# Reshaping a minibinder for an archaeal RNA methyltransferase

Our starting design is an 80-residue helical minibinder that rests its first two helices and their connecting loop against ribosomal RNA small subunit methyltransferase A from an Altiarchaeales archaeon.

Target: MQKIKKHHFMIDKGVLEKICRYANLKKSETILEIGAGTGNLTEFLTDRCGFVYAIEKDRNFYNTLKEKFSYLENIEIINADVLRIDLPKFDKVVSNLPYGISRRITERLLRERFQLGILVYQREFAQKLLAKPGTRDYRYISALMQSCADVEILDGIPPEAFDPKPMVFSAIVRVKPRIVAEQHYIDFLHSLFNQRNKKIENLIKLRGELPENLQKRRAFELKPEELREIYSNLYFNLS

Starting binder: ETYKEKAENLLNSFMNFMDTVDIEDDIDDVIYFIDETKDDFVEVIEEFKESGKNDKEELEEIRELFEEFLDIAEEFLEEY

Helix 1 meets target Lys6, Gly100, Gln122, Glu124 and Met167, while helix 2 turns acidic side chains toward target Arg103, Arg104, Lys128, Arg139 and Arg196. Every structure and binding verdict here is a prediction from a modelled interface, not a measurement. Each mutant is made from the best binder so far, the parent.

## 1. E43N and Y80D

Binder Glu43 touches target Arg136 and pairs with Arg196; the binder's terminal Tyr80 has no lasting contact. Is E43N with Y80D an improvement?

Yes, a large predicted improvement, making this the parent. Asn43 keeps Arg136 but loses the salt bridge, while binder Glu50 gains one to Arg136. Helix 2 may settle more favorably, though we cannot credit either substitution alone.

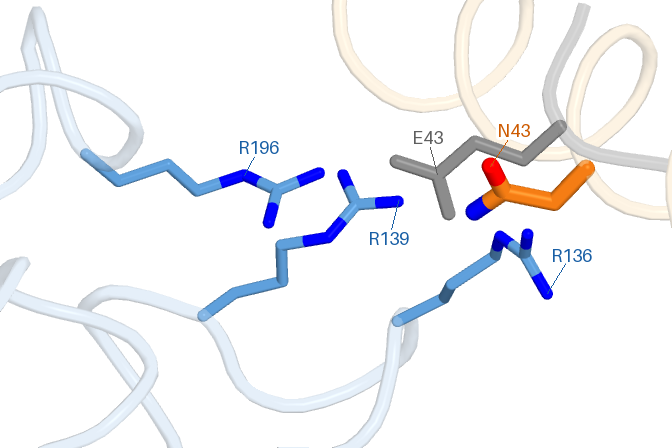
E43N near target Arg136, Arg139 and Arg196, with the old side chain gray, the new orange and target residues blue. Here and below, any dashes link polar atoms that lie close in one sampled model; some don't hold up in repeat predictions, and the text doesn't count them.

## 2. M15K and V44I

Binder Met15 leans on target Met167; Val44, in helix 2, has no regular target partner. Do M15K and V44I make it bind better?

Yes, predicted binding is better, and both are kept. Lys15 still meets Met167 and Ile44 adds no contact, so the contacts leave the gain unexplained.

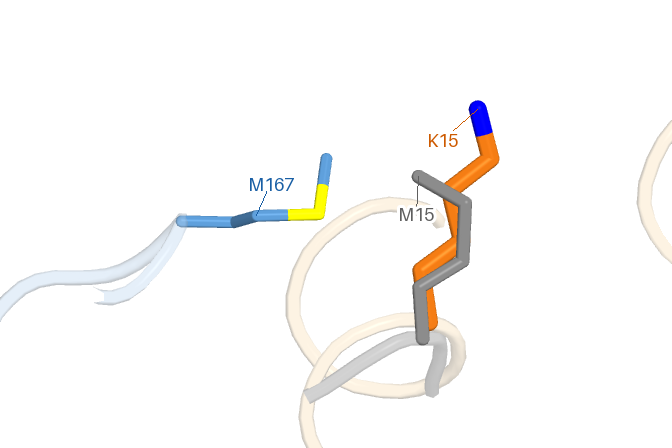
M15K beside target Met167.

## 3. L10H and V21I

In the binder, Leu10 of helix 1 makes no lasting contact, and loop residue Val21 touches target Gly100. What should we expect from L10H and V21I?

Likely improved binding, and a new parent. His10 reaches target Glu124, Ile21 keeps Gly100, and binder Phe17 shifts from Gly100 to target Tyr99, Gln122 and Phe125. That more aromatic setting may suit its ring.

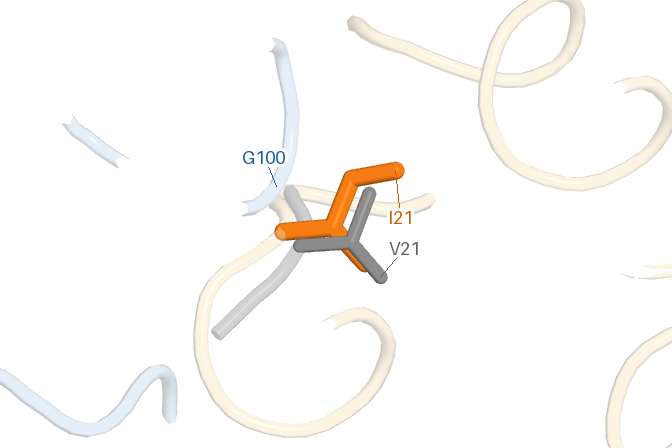
V21I beside target Gly100.

## 4. I21V and D29Y

Binder Ile21 touches target Gly100, and Asp29 in helix 2 bridges target Arg103 and Arg104. Does I21V with D29Y improve on the parent?

No, it is a predicted step backward. Tyr29 lies against both arginines but cannot offset their charge. Val21 keeps Gly100, while binder Phe17 slips back there. Either change could be costly.

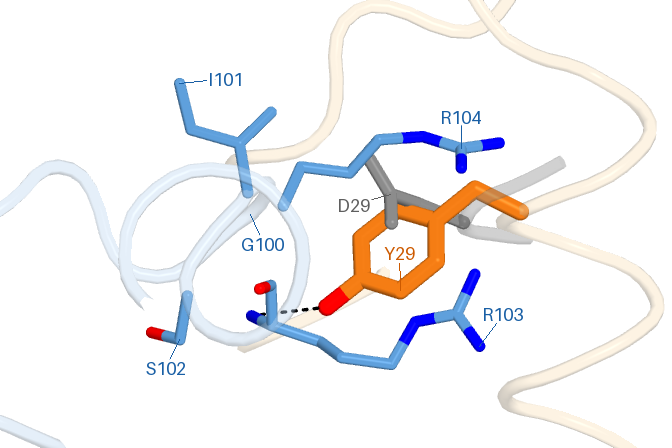
D29Y near target Ile101, Arg103 and Arg104.

## 5. D19Y and Y32E

Binder Asp19 holds target Lys6 through a salt bridge and a backbone hydrogen bond; binder Tyr32 rests on target Arg103. Is binding better with D19Y and Y32E?

No, it is computed to be far worse. Glu32 gains a salt bridge to Arg103, but Tyr19 loses both bonds to Lys6, and binder Phe17 leaves its aromatic neighbors. These losses probably outweigh the new contacts.

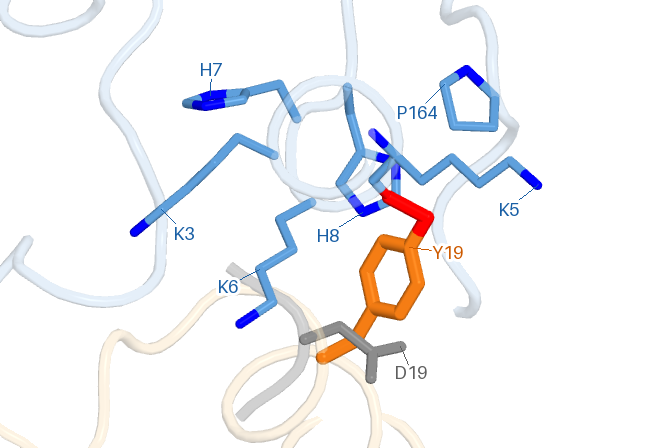
D19Y near target Lys5, Lys6 and His8.

## 6. S13A and D19E

On helix 1, Ser13 hydrogen-bonds to target Gln122 and Asp19 pairs with target Lys6. How should S13A with D19E fare?

Predicted binding is comparable, so the parent stays. Ala13 retains the backbone bond to Gln122, and Glu19 preserves the hold on Lys6. The serine hydroxyl appears dispensable, and either acid seems to fit.

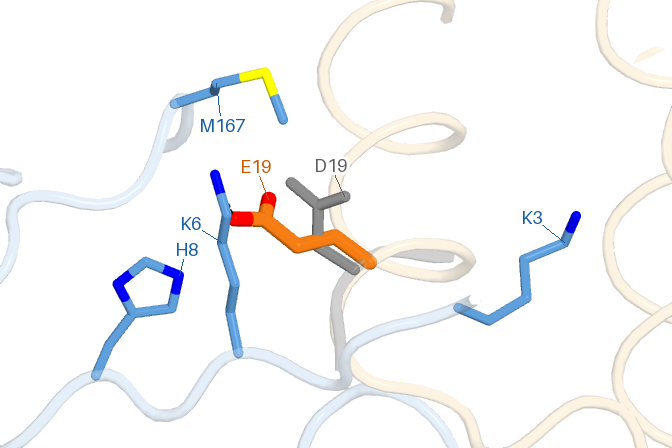
D19E near target Lys6 and His8.

## 7. S13Q and E36H

Binder Ser13 sits against target Gln122 and Glu124, while binder Glu36 pairs with target Arg139. Is S13Q with E36H an advance?

No, it is a large predicted setback. The model finds no reliable placement, so we cannot read new contacts. Crowding at position 13 and lost charge at 36 are both plausible causes.

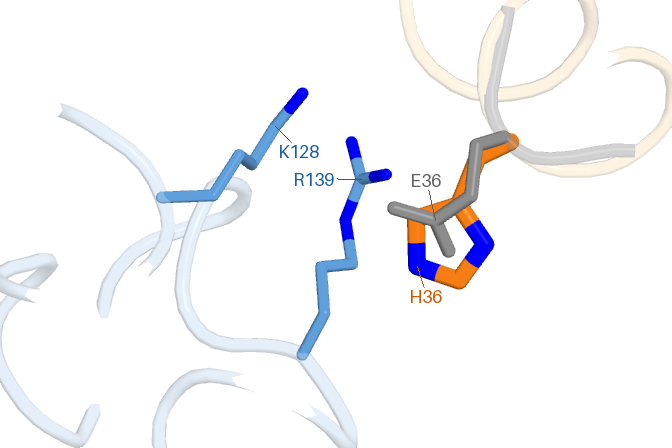
E36H, laid onto the parent's pose, near target Lys128 and Arg139.

## 8. N9Q and I21D

Binder Asn9 grazes target Arg123 and Glu124; binder Ile21 covers target Gly100. Do N9Q and I21D strengthen binding?

No, predicted binding is far weaker. Gln9 remains peripheral, but Asp21 abandons Gly100 for target Lys5 and His7, and helix 1 contacts rearrange. A carboxylate probably cannot replace nonpolar packing here.

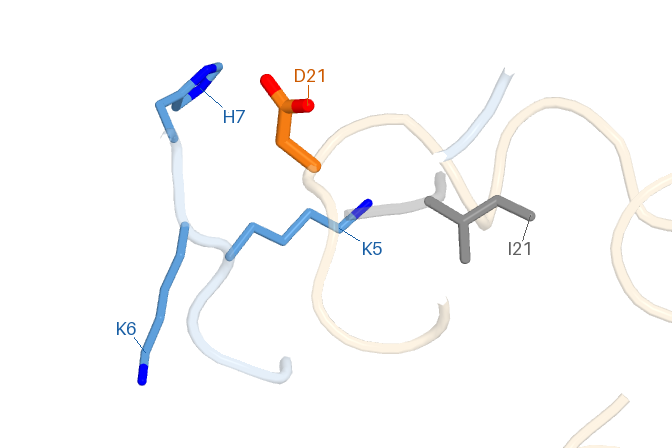
I21D near target Lys5, Lys6 and His7, with the parent laid onto the new pose.

## 9. N9P and D25E

Binder Asn9 lies at the interface edge, and Asp25 in the binder's loop pairs with target Lys57. What is the outlook for N9P with D25E?

Expected binding is much the same, and neither is kept. Glu25 maintains the salt bridge, and Pro9 brushes target Glu124. Proline often disturbs helices, yet this pair shows no net cost.

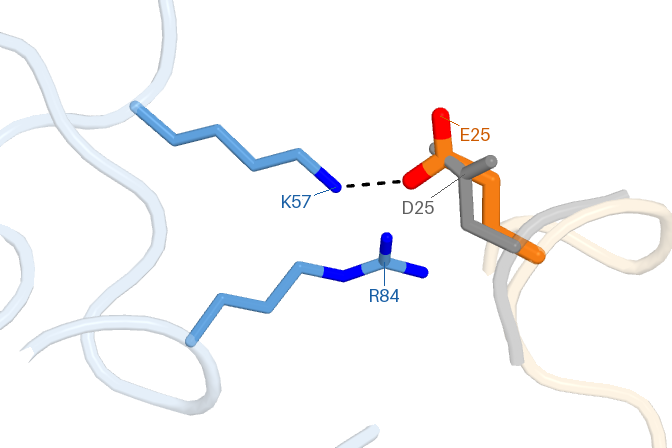
D25E near target Lys57 and Arg84.

## 10. F33V and D40E

On helix 2, Phe33 touches target Gly100 and Phe125, and Asp40 bridges target Lys128 and Arg139. Is F33V with D40E an improvement?

No, it is predicted to be on par, and the parent stands. Val33 loses contact. Glu40 keeps only Lys128 but escapes the like charge of target Asp137, which may compensate.

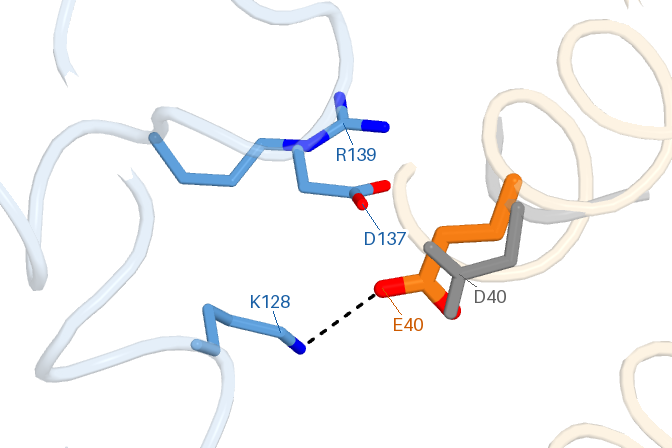
D40E near target Lys128, Asp137 and Arg139.

## 11. S13A and F33Q

Recall that binder Ser13 bonds to target Gln122, and binder Phe33 meets target Gly100 and Phe125. Is binding better with S13A and F33Q?

No, it is modelled as about the same, and we keep the parent. Ala13 retains only target Glu124, and Gln33 has no lasting partner. With two replacements tolerated, Phe33 seems to contribute little.

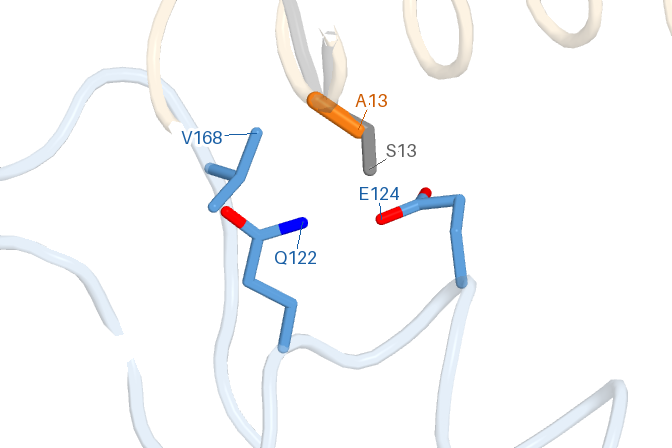
S13A near target Gln122, Glu124 and Val168.

## 12. N16T, D19E, N43D and E79L

Binder Asn16, Asp19 and Asn43 hydrogen-bond to target Gln122, Lys6 and Arg136, respectively; binder Glu79 has no stable contact. What do we expect from N16T, D19E, N43D and E79L?

Likely improved binding, so this becomes the parent. Thr16 loses its hydrogen bond but still nestles against target Gln122 and Val168. Glu19 keeps Lys6 and adds a bond to target His8, Asp43 bridges target Arg139 and Arg196, and Leu79 remains unengaged. Since D19E brought no gain alongside S13A, the new bridges are an attractive explanation, though nothing isolates them.

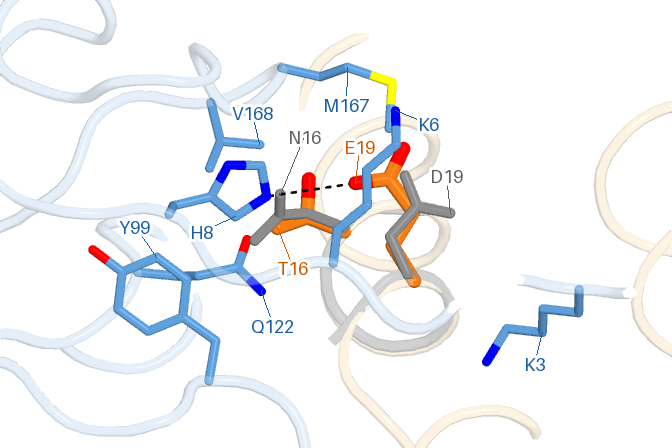
N16T and D19E near target Lys6, His8, Gln122 and Val168.

## 13. N12L, D28R, E36D and E50R

Binder Asn12 touches target Met167, and binder Asp28 skims target Arg103. On helix 2, Glu36 and Glu50 pair with target Arg139 and Arg136, respectively. Do N12L, D28R, E36D and E50R improve on the parent?

No, the prediction is a step backward. Leu12 and Arg28 keep similar contacts, and Asp36 bridges target Lys128 as well as Arg139. Arg50, however, now faces Arg136, so repulsion is a likely contributor.

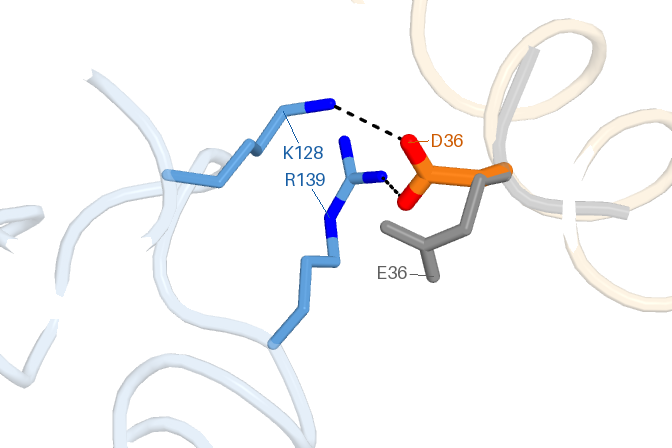
E36D near target Lys128 and Arg139.

## 14. E19L, I23Q, E36L and E50K

Binder Glu19, Glu36 and Glu50 pair with target Lys6, Arg139 and Arg136, respectively, and binder Ile23 touches target Lys3. Do E19L, I23Q, E36L and E50K help binding?

No, it is predicted to be far worse. All three salt bridges vanish, along with backbone bonds to Lys3 and Lys6. Leu36 still touches Arg139, but Leu19 only grazes the target, and Gln23 and Lys50 disengage. Lost charge pairing probably explains much of the drop.

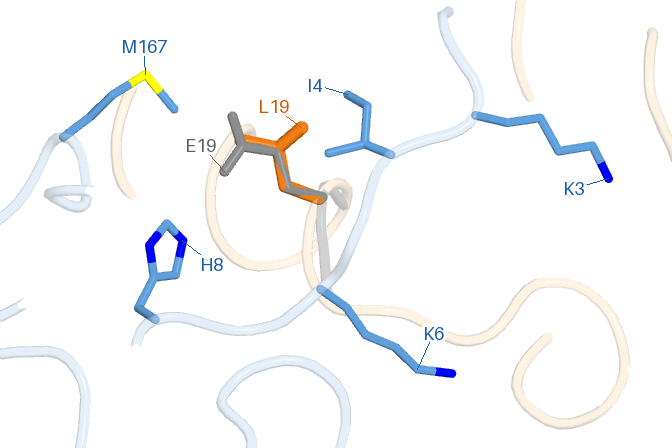
E19L near target Lys3, Lys6 and His8.

## 15. K6I and D25E

The binder's own Lys6, in helix 1, has no lasting contact, while its Asp25 pairs with target Lys57. How should K6I with D25E compare?

Expected binding is comparable, and neither is kept. Ile6 brushes target Arg136. Glu25 retains Lys57 but nears target Asp81, so the longer acid seems to offer nothing extra.

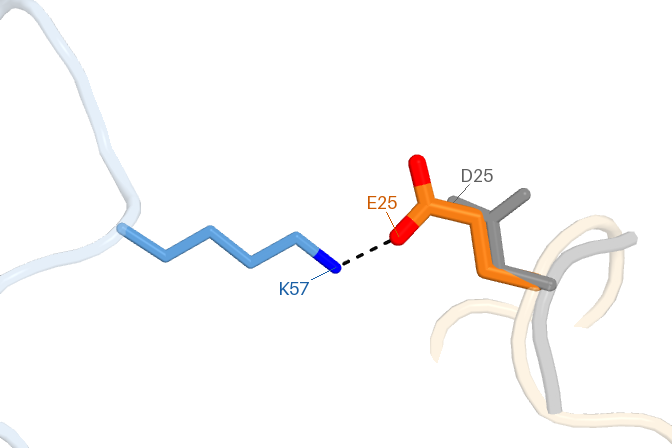
D25E beside target Lys57.

## What does this target want?

The best design is mutant 12, predicted to bind far better than the start: ETYKEKAENHLNSFKTFMETIDIEDDIDDVIYFIDETKDDFVDIIEEFKESGKNDKEELEEIRELFEEFLDIAEEFLELD

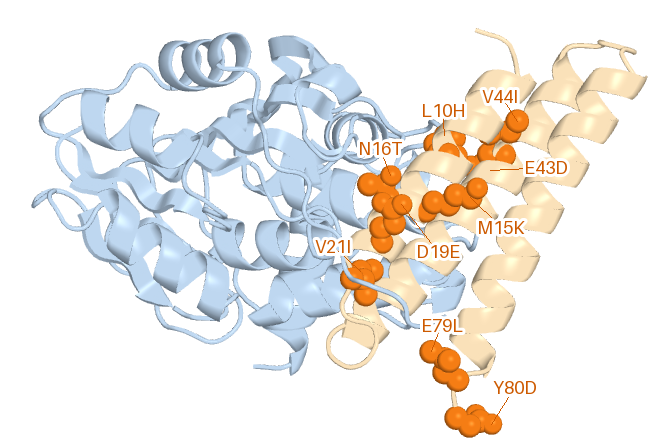
The final complex, target pale blue and binder pale orange, with side chains that differ from the start as orange spheres.

The predictions favor an acidic face on helix 2. Binder Asp26 and Asp29 meet the target's Arg103 and Arg104 patch, while acids at binder positions 36, 39, 40, 43, 46 and 50 engage target Lys128, Arg136, Arg139 and Arg196. Either aspartate or glutamate serves at binder positions 19 and 25, opposite target Lys6 and Lys57.

They also favor a small residue at binder position 13 and a nonpolar one, such as isoleucine, at 21 against target Gly100. In the best model, binder Thr16 lies against target Gln122, and binder Phe17, never itself varied, meets target Tyr99 and Phe125. Binder positions 9 and 33 look more forgiving.

The predictions disfavor removing the binder's acids at 19, 29 or 36, placing a positive charge at 50, enlarging residue 13 or making residue 21 acidic. Because every mutant combines substitutions, each of these preferences remains an inference.